The target is a bacterial DUF86 domain-containing protein.

Target sequence: MIIWRGQVLKEEIKARLVKHVAFLEEEIKDYAYFGQVTWNDYMANRSTRRDLERWIENIINSSIDIAKIILSSEGISLSDTYREVVLSLSLVKEFNNEEAEELSKWVRFRNIISHEYLDIKWTSMKRFIAETEQLYKRFLNNAKEYVKKKLQEDK

Starting minibinder sequence: MTKEEELLYDFLDKLNNEQMKEFVKKVRKRYRKENGVTPDDPPDSDKFMKAMIETFPDWLKEHGDYELLKELLKLKAEEQ

Predicted complex (target, then binder):
């Protein structure tokens, strides 16, 4: 006997958020693994190229999906671009302006993966790996704190 | 990521296939000459990024993109 339609919708939103947070947490575990990929491995092995490119896409897309859910839960309108969506996390208590700004800068790397010039892609992906591990780990922790807050608010 | 790198990636997103091929060719030539390497040598990602950043203003000047060139030069001045 469900009395509150708002209660059912809130539970569905939390389940989606928990799912995306868990996915991102698993993807983040592979920074060390992908950090060991060499240029020779990348050039010689199409599967290695696909795995690295997909992994970066998964991290970025997961962060965008999490941002959308959090913003919608806070009643914040979603901007027209994914970069602006991620930047809007600065409006949410668990995130700050500097972190939201840095996250938004890396969103564009989805476009870099579509290029056919392997040396440009390699250069860009090595930069992503070198510069983003702590950034996405902090994002993950902030997202977990947001989830914890939302679960406690229903009690 | 620096503000110059952000501007570079925004620029790369706007190139058509022919422009991208030309840009990459210029970057590769600069990279190889500056570092004393051949196409067979694995690229150093930091040095390759440097070559892209150095090629960027020359490209803009050559192709008459003076508004973007002005923005780029302003960012370089802010770093000093």
């Amino acid at each position: 006997m469900i009395i509150w339609r708002g209660q059912v919708l809130k539970e569905e939103i939390k389940a989606r958020l928990v799912k995306h947070v868990a996915f991102l947490e698993e993807e983040i575990k592979d920074y060390a693994y992908f950090g060991q990929v060499t240029w020779n491995d990348y050039m010689a092995n199409r599967s290695t190229r696909r795995d690295l490119e997909r992994w970066i896409e998964n991290i970025i897309n997961s962060s965008i999906d999490i941002a959308k859910i959090i913003l919608s839960s806070e009643g914040i309108s979603l901007s027209d671009t994914y970069r602006e969506v991620v930047l809007s996390l600065s409006l949410v208590k668990e995130f700050n302006n500097e972190e939201a700004e840095e996250l938004s800068k890396w969103v564009r790397f989805r476009n870099i993966i579509s290029h056919e010039y392997l040396d440009i892609k390699w250069t860009s992906m090595k930069r992503f790996i070198a510069e983003t591990e702590q950034l996405y780990k902090r994002f993950l922790n902030n997202a977990k704190e947001y989830v914890k807050k939302k679960l406690q608010e229903d009690k | 990521m620096t503000k110059e790198e952000e501007l570079l990636y925004d620029f790369l997103d706007k190139l058509n296939n022919e422009q991208m091929k030309e840009f990459v060719k210029k970057v590769r030539k600069r990279y190889r000459k500056e570092n004393g390497v051949t196409p067979d040598d694995p690229p150093d990602s930091d040095k390759f990024m440097k070559a892209m950043i150095e090629t960027f203003p020359d490209w803009l000047k050559e192709h008459g993109d003076y508004e973007l060139l002005k923005e780029l030069l302003k960012l370089k001045a802010e770093e000093q």

All structures and effects on binding described here are computed, and none has been measured.

The first candidate carries T55S, in the binder's third helix, and ranks about level with the starting design. Neither threonine nor serine keeps a steady contact with the target, so removing the methyl group probably matters little. The starting design remains the template, the best design so far.

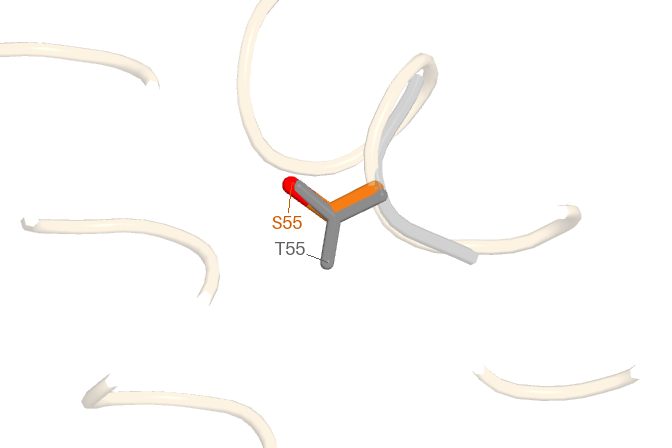
T55S, with no target residue near enough to draw; close-ups show the old side chain in gray, the new in orange and target residues in blue. The close-ups each come from a single predicted structure, whose polar contacts are dashed; the text counts only contacts that most of the models share.

M1W, R28K, P42M and P43M together come out behind in the prediction. At the binder's N-terminus, tryptophan keeps the target's W106 and F109 but trades K105 and a backbone hydrogen bond to E131 for R108 and R127. In the second helix, lysine preserves the salt bridge to target D119. In the following loop, M42 loses proline's contact with target W39, while M43 keeps W39 and adds D119 and W122. No single change can be blamed, and none is kept.

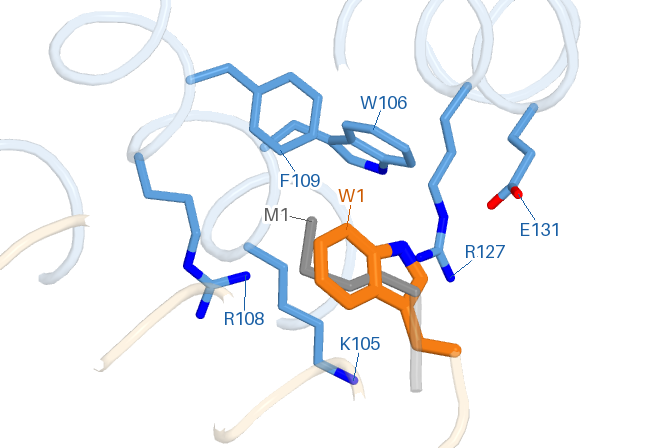
M1W with target K105, W106, R108, F109, R127 and E131.

With E5Q, D10E, L12Y and K21F, predicted affinity decreases sharply. The binder's first helix loses the salt bridges from E5 to target R127 and from D10 to target R108, although the longer E10 still touches R108. Binder Y9 also loses its hydrogen bond to target S124. The new rings find partners, Y12 at target I112 and F21 at target Y117, but perhaps cannot make up for the lost polar contacts. The template stands.

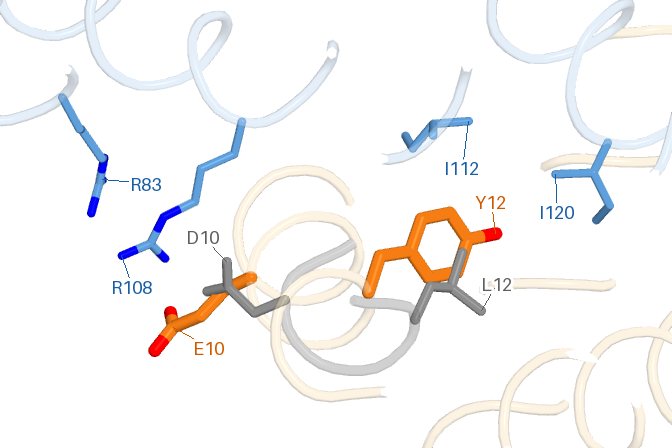
D10E and L12Y with target R83, R108, I112 and I120.

S45A, in the third helix, leaves predicted affinity essentially unchanged. Alanine rests against the target's T123 and K126 just as serine does, which suggests that the hydroxyl is dispensable. Binder M20 loses contact with target H115 at no evident cost. The template keeps serine.

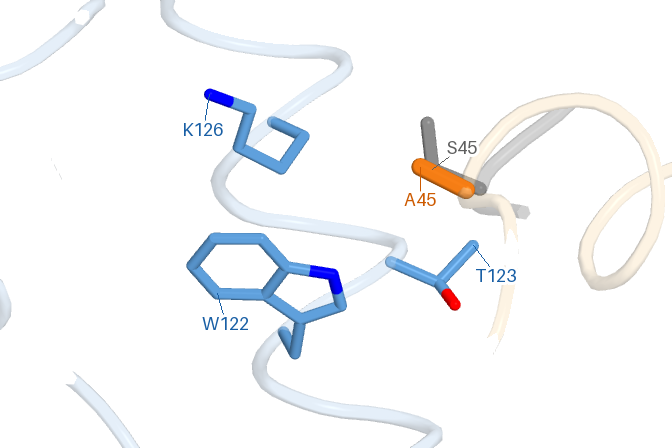
S45A with target W122, T123 and K126.

M1W on its own scores far below the template. The indole again lies against the target's W106, R108, F109 and R127, giving up methionine's contact with K105 and the backbone bond to E131. Binder E6 loses its salt bridge to target R83, and binder Y9 its packing against target S124. A bulky, rigid ring may fit this spot less well than a flexible chain and disturb the adjoining helix. Methionine stays.

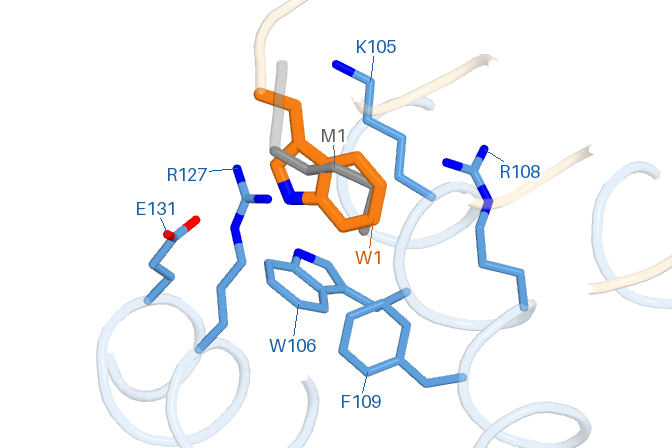
M1W with target K105, W106, R108, F109, R127 and E131.

The candidate with E6I, in the first helix, ranks about even with the template. Isoleucine still leans on the target's K105 but cannot form glutamate's salt bridges to R83 and K105. Those bridges apparently add little, or nonpolar contact with the lysine's carbon chain compensates for them. The change is not kept.

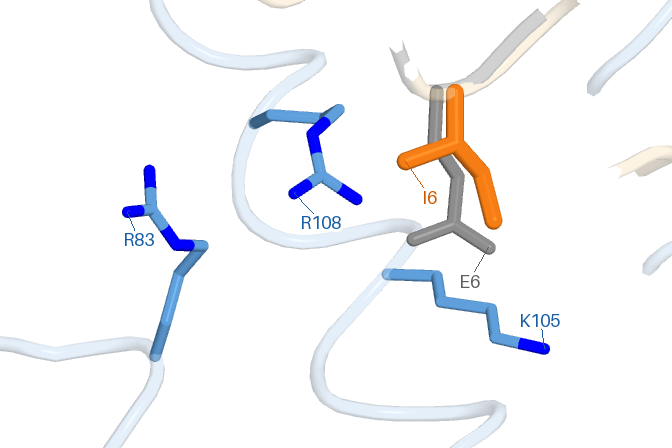
E6I with target R83, K105 and R108.

Y9W is predicted to destabilize the complex. Tyrosine, in the first helix, sits among the target's R108, F109, I112 and S124 and hydrogen-bonds to S124. Tryptophan loses both that bond and the I112 contact, and binder E6 parts from target R83. The site seems better matched to the smaller, hydroxyl-tipped ring, so tyrosine remains.

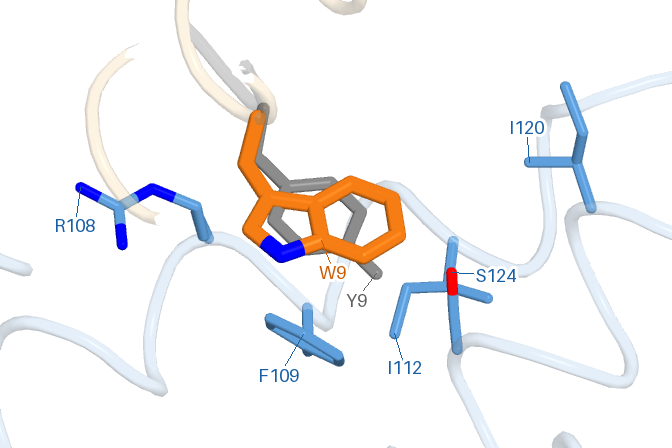
Y9W with target R108, F109, I112, I120 and S124.

E6D comes out ahead in the prediction. Aspartate keeps the salt bridge to the target's R83 and still touches K105, but its other charge pairing moves from K105 to R108. The backbone of binder M1 gains a hydrogen bond to target E102. Since isoleucine here makes no difference, the benefit probably comes from where the shorter side chain places its charge in this basic patch. This candidate becomes the template.

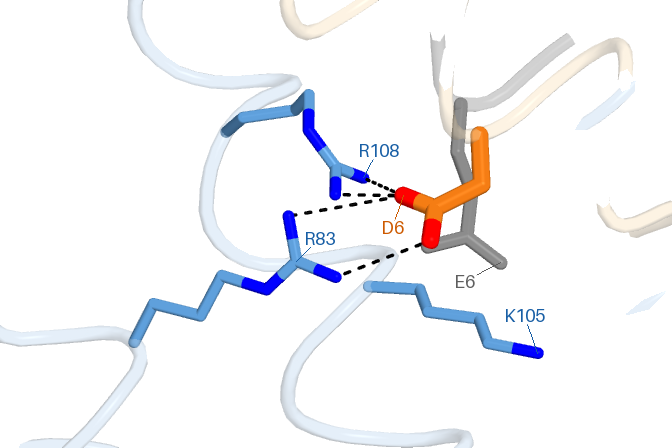
E6D with target R83, K105 and R108.

Predicted affinity decreases with P42S. Proline touches the target's W39 from the binder's loop, whereas serine has no lasting partner, and binder M52 loses contact with target T123. Proline both suits an aromatic face and stiffens the backbone, and either property could explain the drop. P42 is retained.

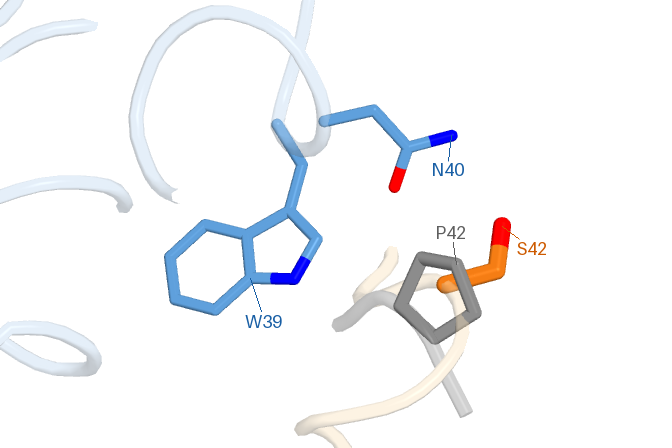
P42S with target W39 and N40.

P43L, one position along, scores above the template. Proline here reaches only the target's W39, while leucine extends to D119 and W122 as well. A longer nonpolar side chain plausibly covers more of the surface around these tryptophans, enough to outweigh binder P42 losing its own contact with W39. L43 joins D6 in the template.

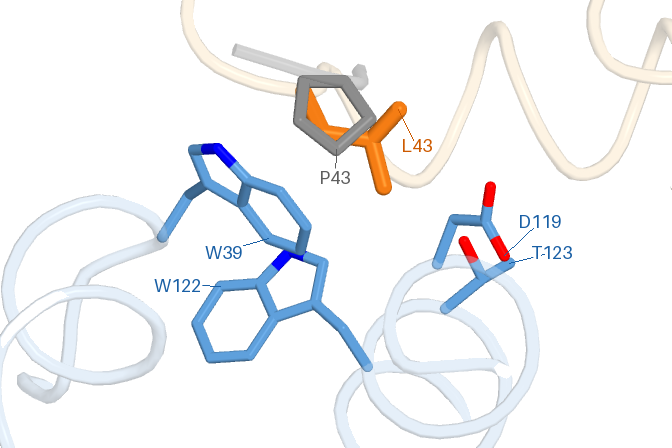
P43L with target W39, D119, W122 and T123.

E34Q makes no appreciable difference to the prediction. This position in the second helix has no persistent contact with the target, with or without its charge. The template is unchanged.

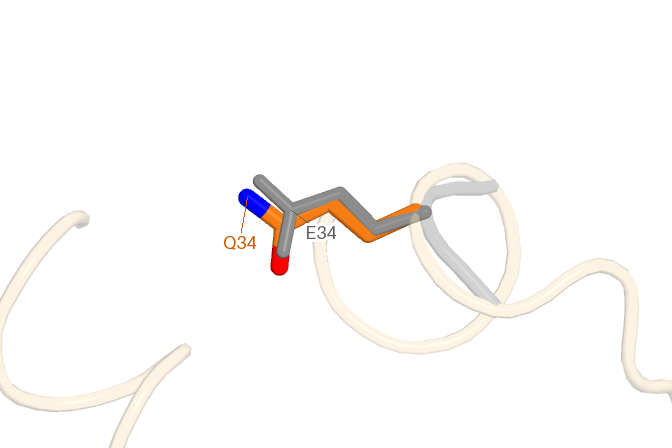
E34Q, with no target residue near enough to draw.

The candidate carrying R28Y ranks worse. Tyrosine still touches the target's D119 but cannot reproduce arginine's salt bridge, and binder F48 loses contact with target I120. Contacts gained elsewhere, including binder K21 with target Y117, do not make up the difference. The acidic D119 appears to want a positive partner, and arginine stays.

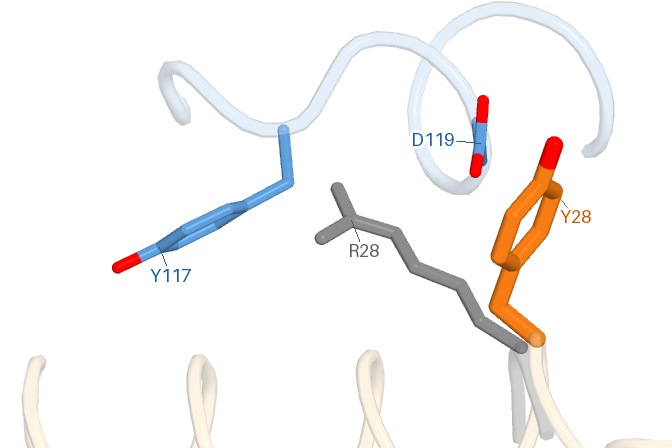
R28Y with target Y117 and D119.

M1F is predicted to destabilize the complex. Phenylalanine keeps the target's K105, W106 and F109 and adds R127, but the backbone bond to E131 disappears. Binder Y9 loses both its hydrogen bond and its packing with target S124, although the first helix makes some new contacts. As with tryptophan, an aromatic ring at the terminus may shift how that helix sits. The template keeps M1.

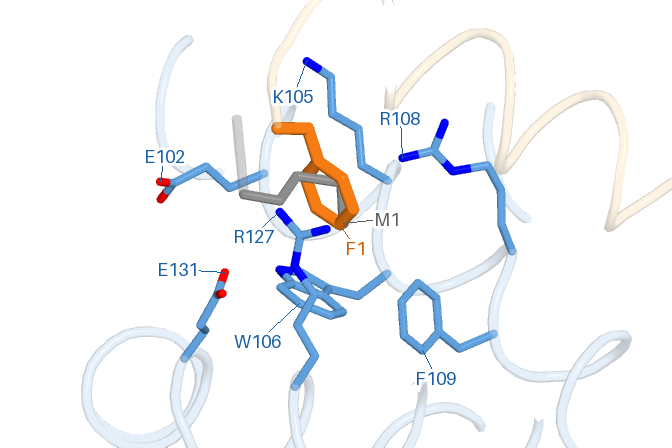
M1F with target E102, K105, W106, R108, F109, R127 and E131.

D10H, K21N, L43F and M52Q together fall far behind in the prediction. In the template, binder D10 now forms a salt bridge with target R83; histidine gives this up and hydrogen-bonds to target R108. N21, like lysine, only grazes target Y117, and F43 has the same partners as leucine. The polar Q52 holds target I120 but lets go of T123. Binder Y9 also separates from target S124. The lost charge pair and reduced nonpolar contact are plausible causes, though neither is isolated, and the set is dropped.

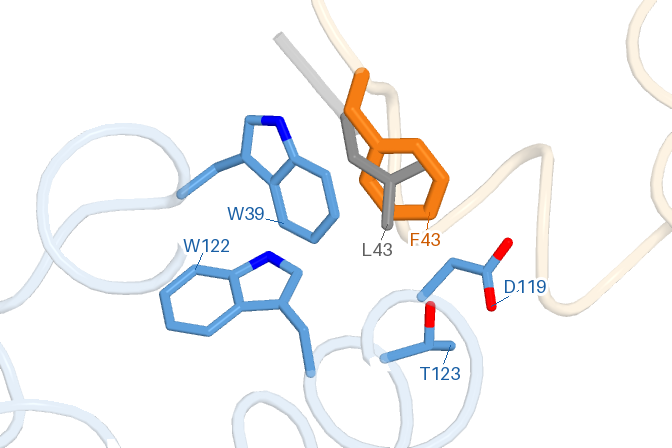
L43F with target W39, D119, W122 and T123.

The combination of Y9K, D13H, M20E and K21R scores far below the template. The prediction cannot place this binder reliably, so its new contacts are unknown. The changes remove the Y9 ring from the target's F109 and I112, replace the aspartate that hydrogen-bonds to target N111, and put a charge where M20 lies against target H115 and Y117. Any of these could contribute, while K21 has little contact to lose. None is carried forward.

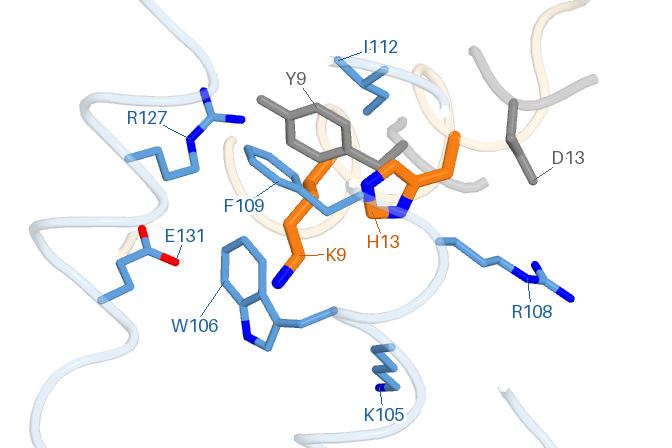
Y9K and D13H with target K105, W106, R108, F109, I112, R127 and E131.

With L8F, V24A, P39A and S45A, predicted affinity increases. Binder positions 8 and 39 have no steady target contact before or after. A24 keeps valine's partners, target Y117 and I120, while A45 keeps target K126 and exchanges T123 for W122. Binder D13 gains contact with target R108 and I112 and a backbone hydrogen bond to N111. Binder E5 no longer sits near the like-charged target E131, although M1 loses target F109 and E131. Smaller side chains may let the helices settle differently, but no change can be credited separately, and S45A alone is neutral on the starting design. All four enter the template.

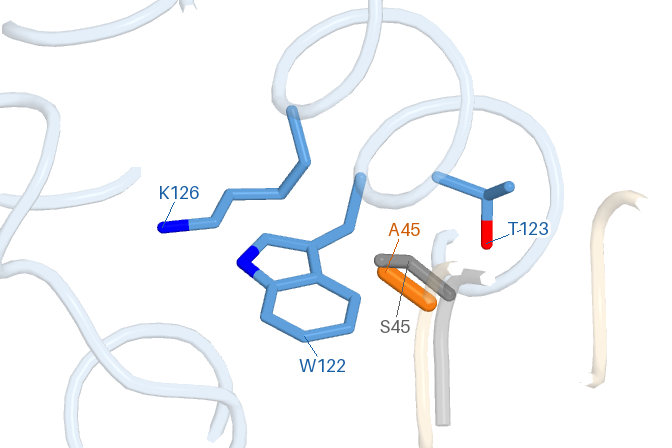
S45A with target W122, T123 and K126.

T55S, applied to this template, ranks about the same. The position still makes no steady contact with the target, and threonine is kept.

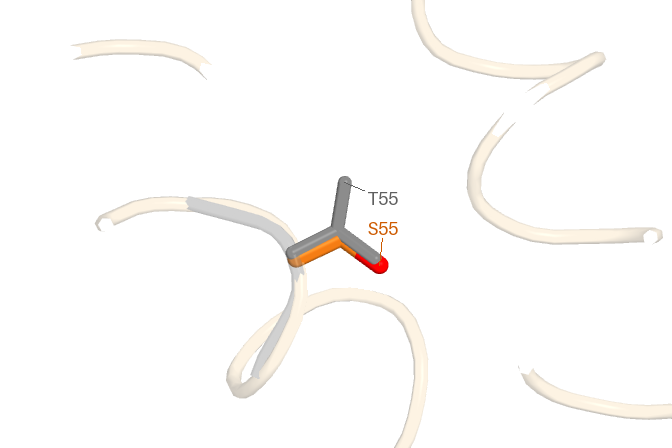
T55S, with no target residue near enough to draw.

The best design carries E6D, L8F, V24A, P39A, P43L and S45A. It ranks far better than the starting design, and its interface is predicted with confidence.

Final sequence: MTKEEDLFYDFLDKLNNEQMKEFAKKVRKRYRKENGVTADDPLDADKFMKAMIETFPDWLKEHGDYELLKELLKLKAEEQ

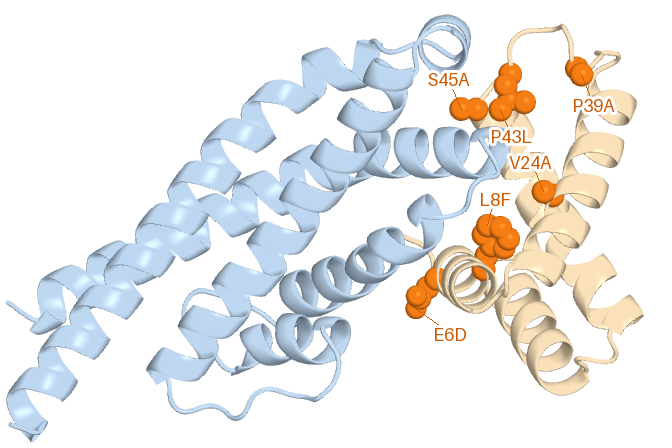
The final complex, with the target in pale blue, the binder in pale orange and side chains that differ from the start as orange spheres.

Along the binder's first helix, the predictions favor acidic side chains facing the target's basic ones: E5 at R127, D6 at R108 and D10 at R83, with binder D13 hydrogen-bonding to target N111. Aspartate does better than glutamate or isoleucine at position 6. Flexible methionine is preferred at position 1, beside target K105 and W106. Tyrosine suits position 9, against target R108, F109 and I112, even though its bond to S124 is absent from the best design.

Across the rest of the interface, the predictions favor mostly nonpolar contact. Binder M20, A24, F48, M49 and M52 cover the target's surface around Y117, I120 and T123, and binder R28 supplies a positive charge for target D119. The loop does best with proline at 42 and leucine at 43, the latter against target W39 and W122. Serine or alanine serves at 45, and the conservative changes at 34 and 55 have no clear effect.

The changes to avoid, as modelled, are aromatic rings at binder position 1, tryptophan at 9, tyrosine at 28 and serine at 42. Removing the first helix's salt bridges or making M20 or M52 polar also looks risky, although that evidence comes mainly from candidates with several changes at once.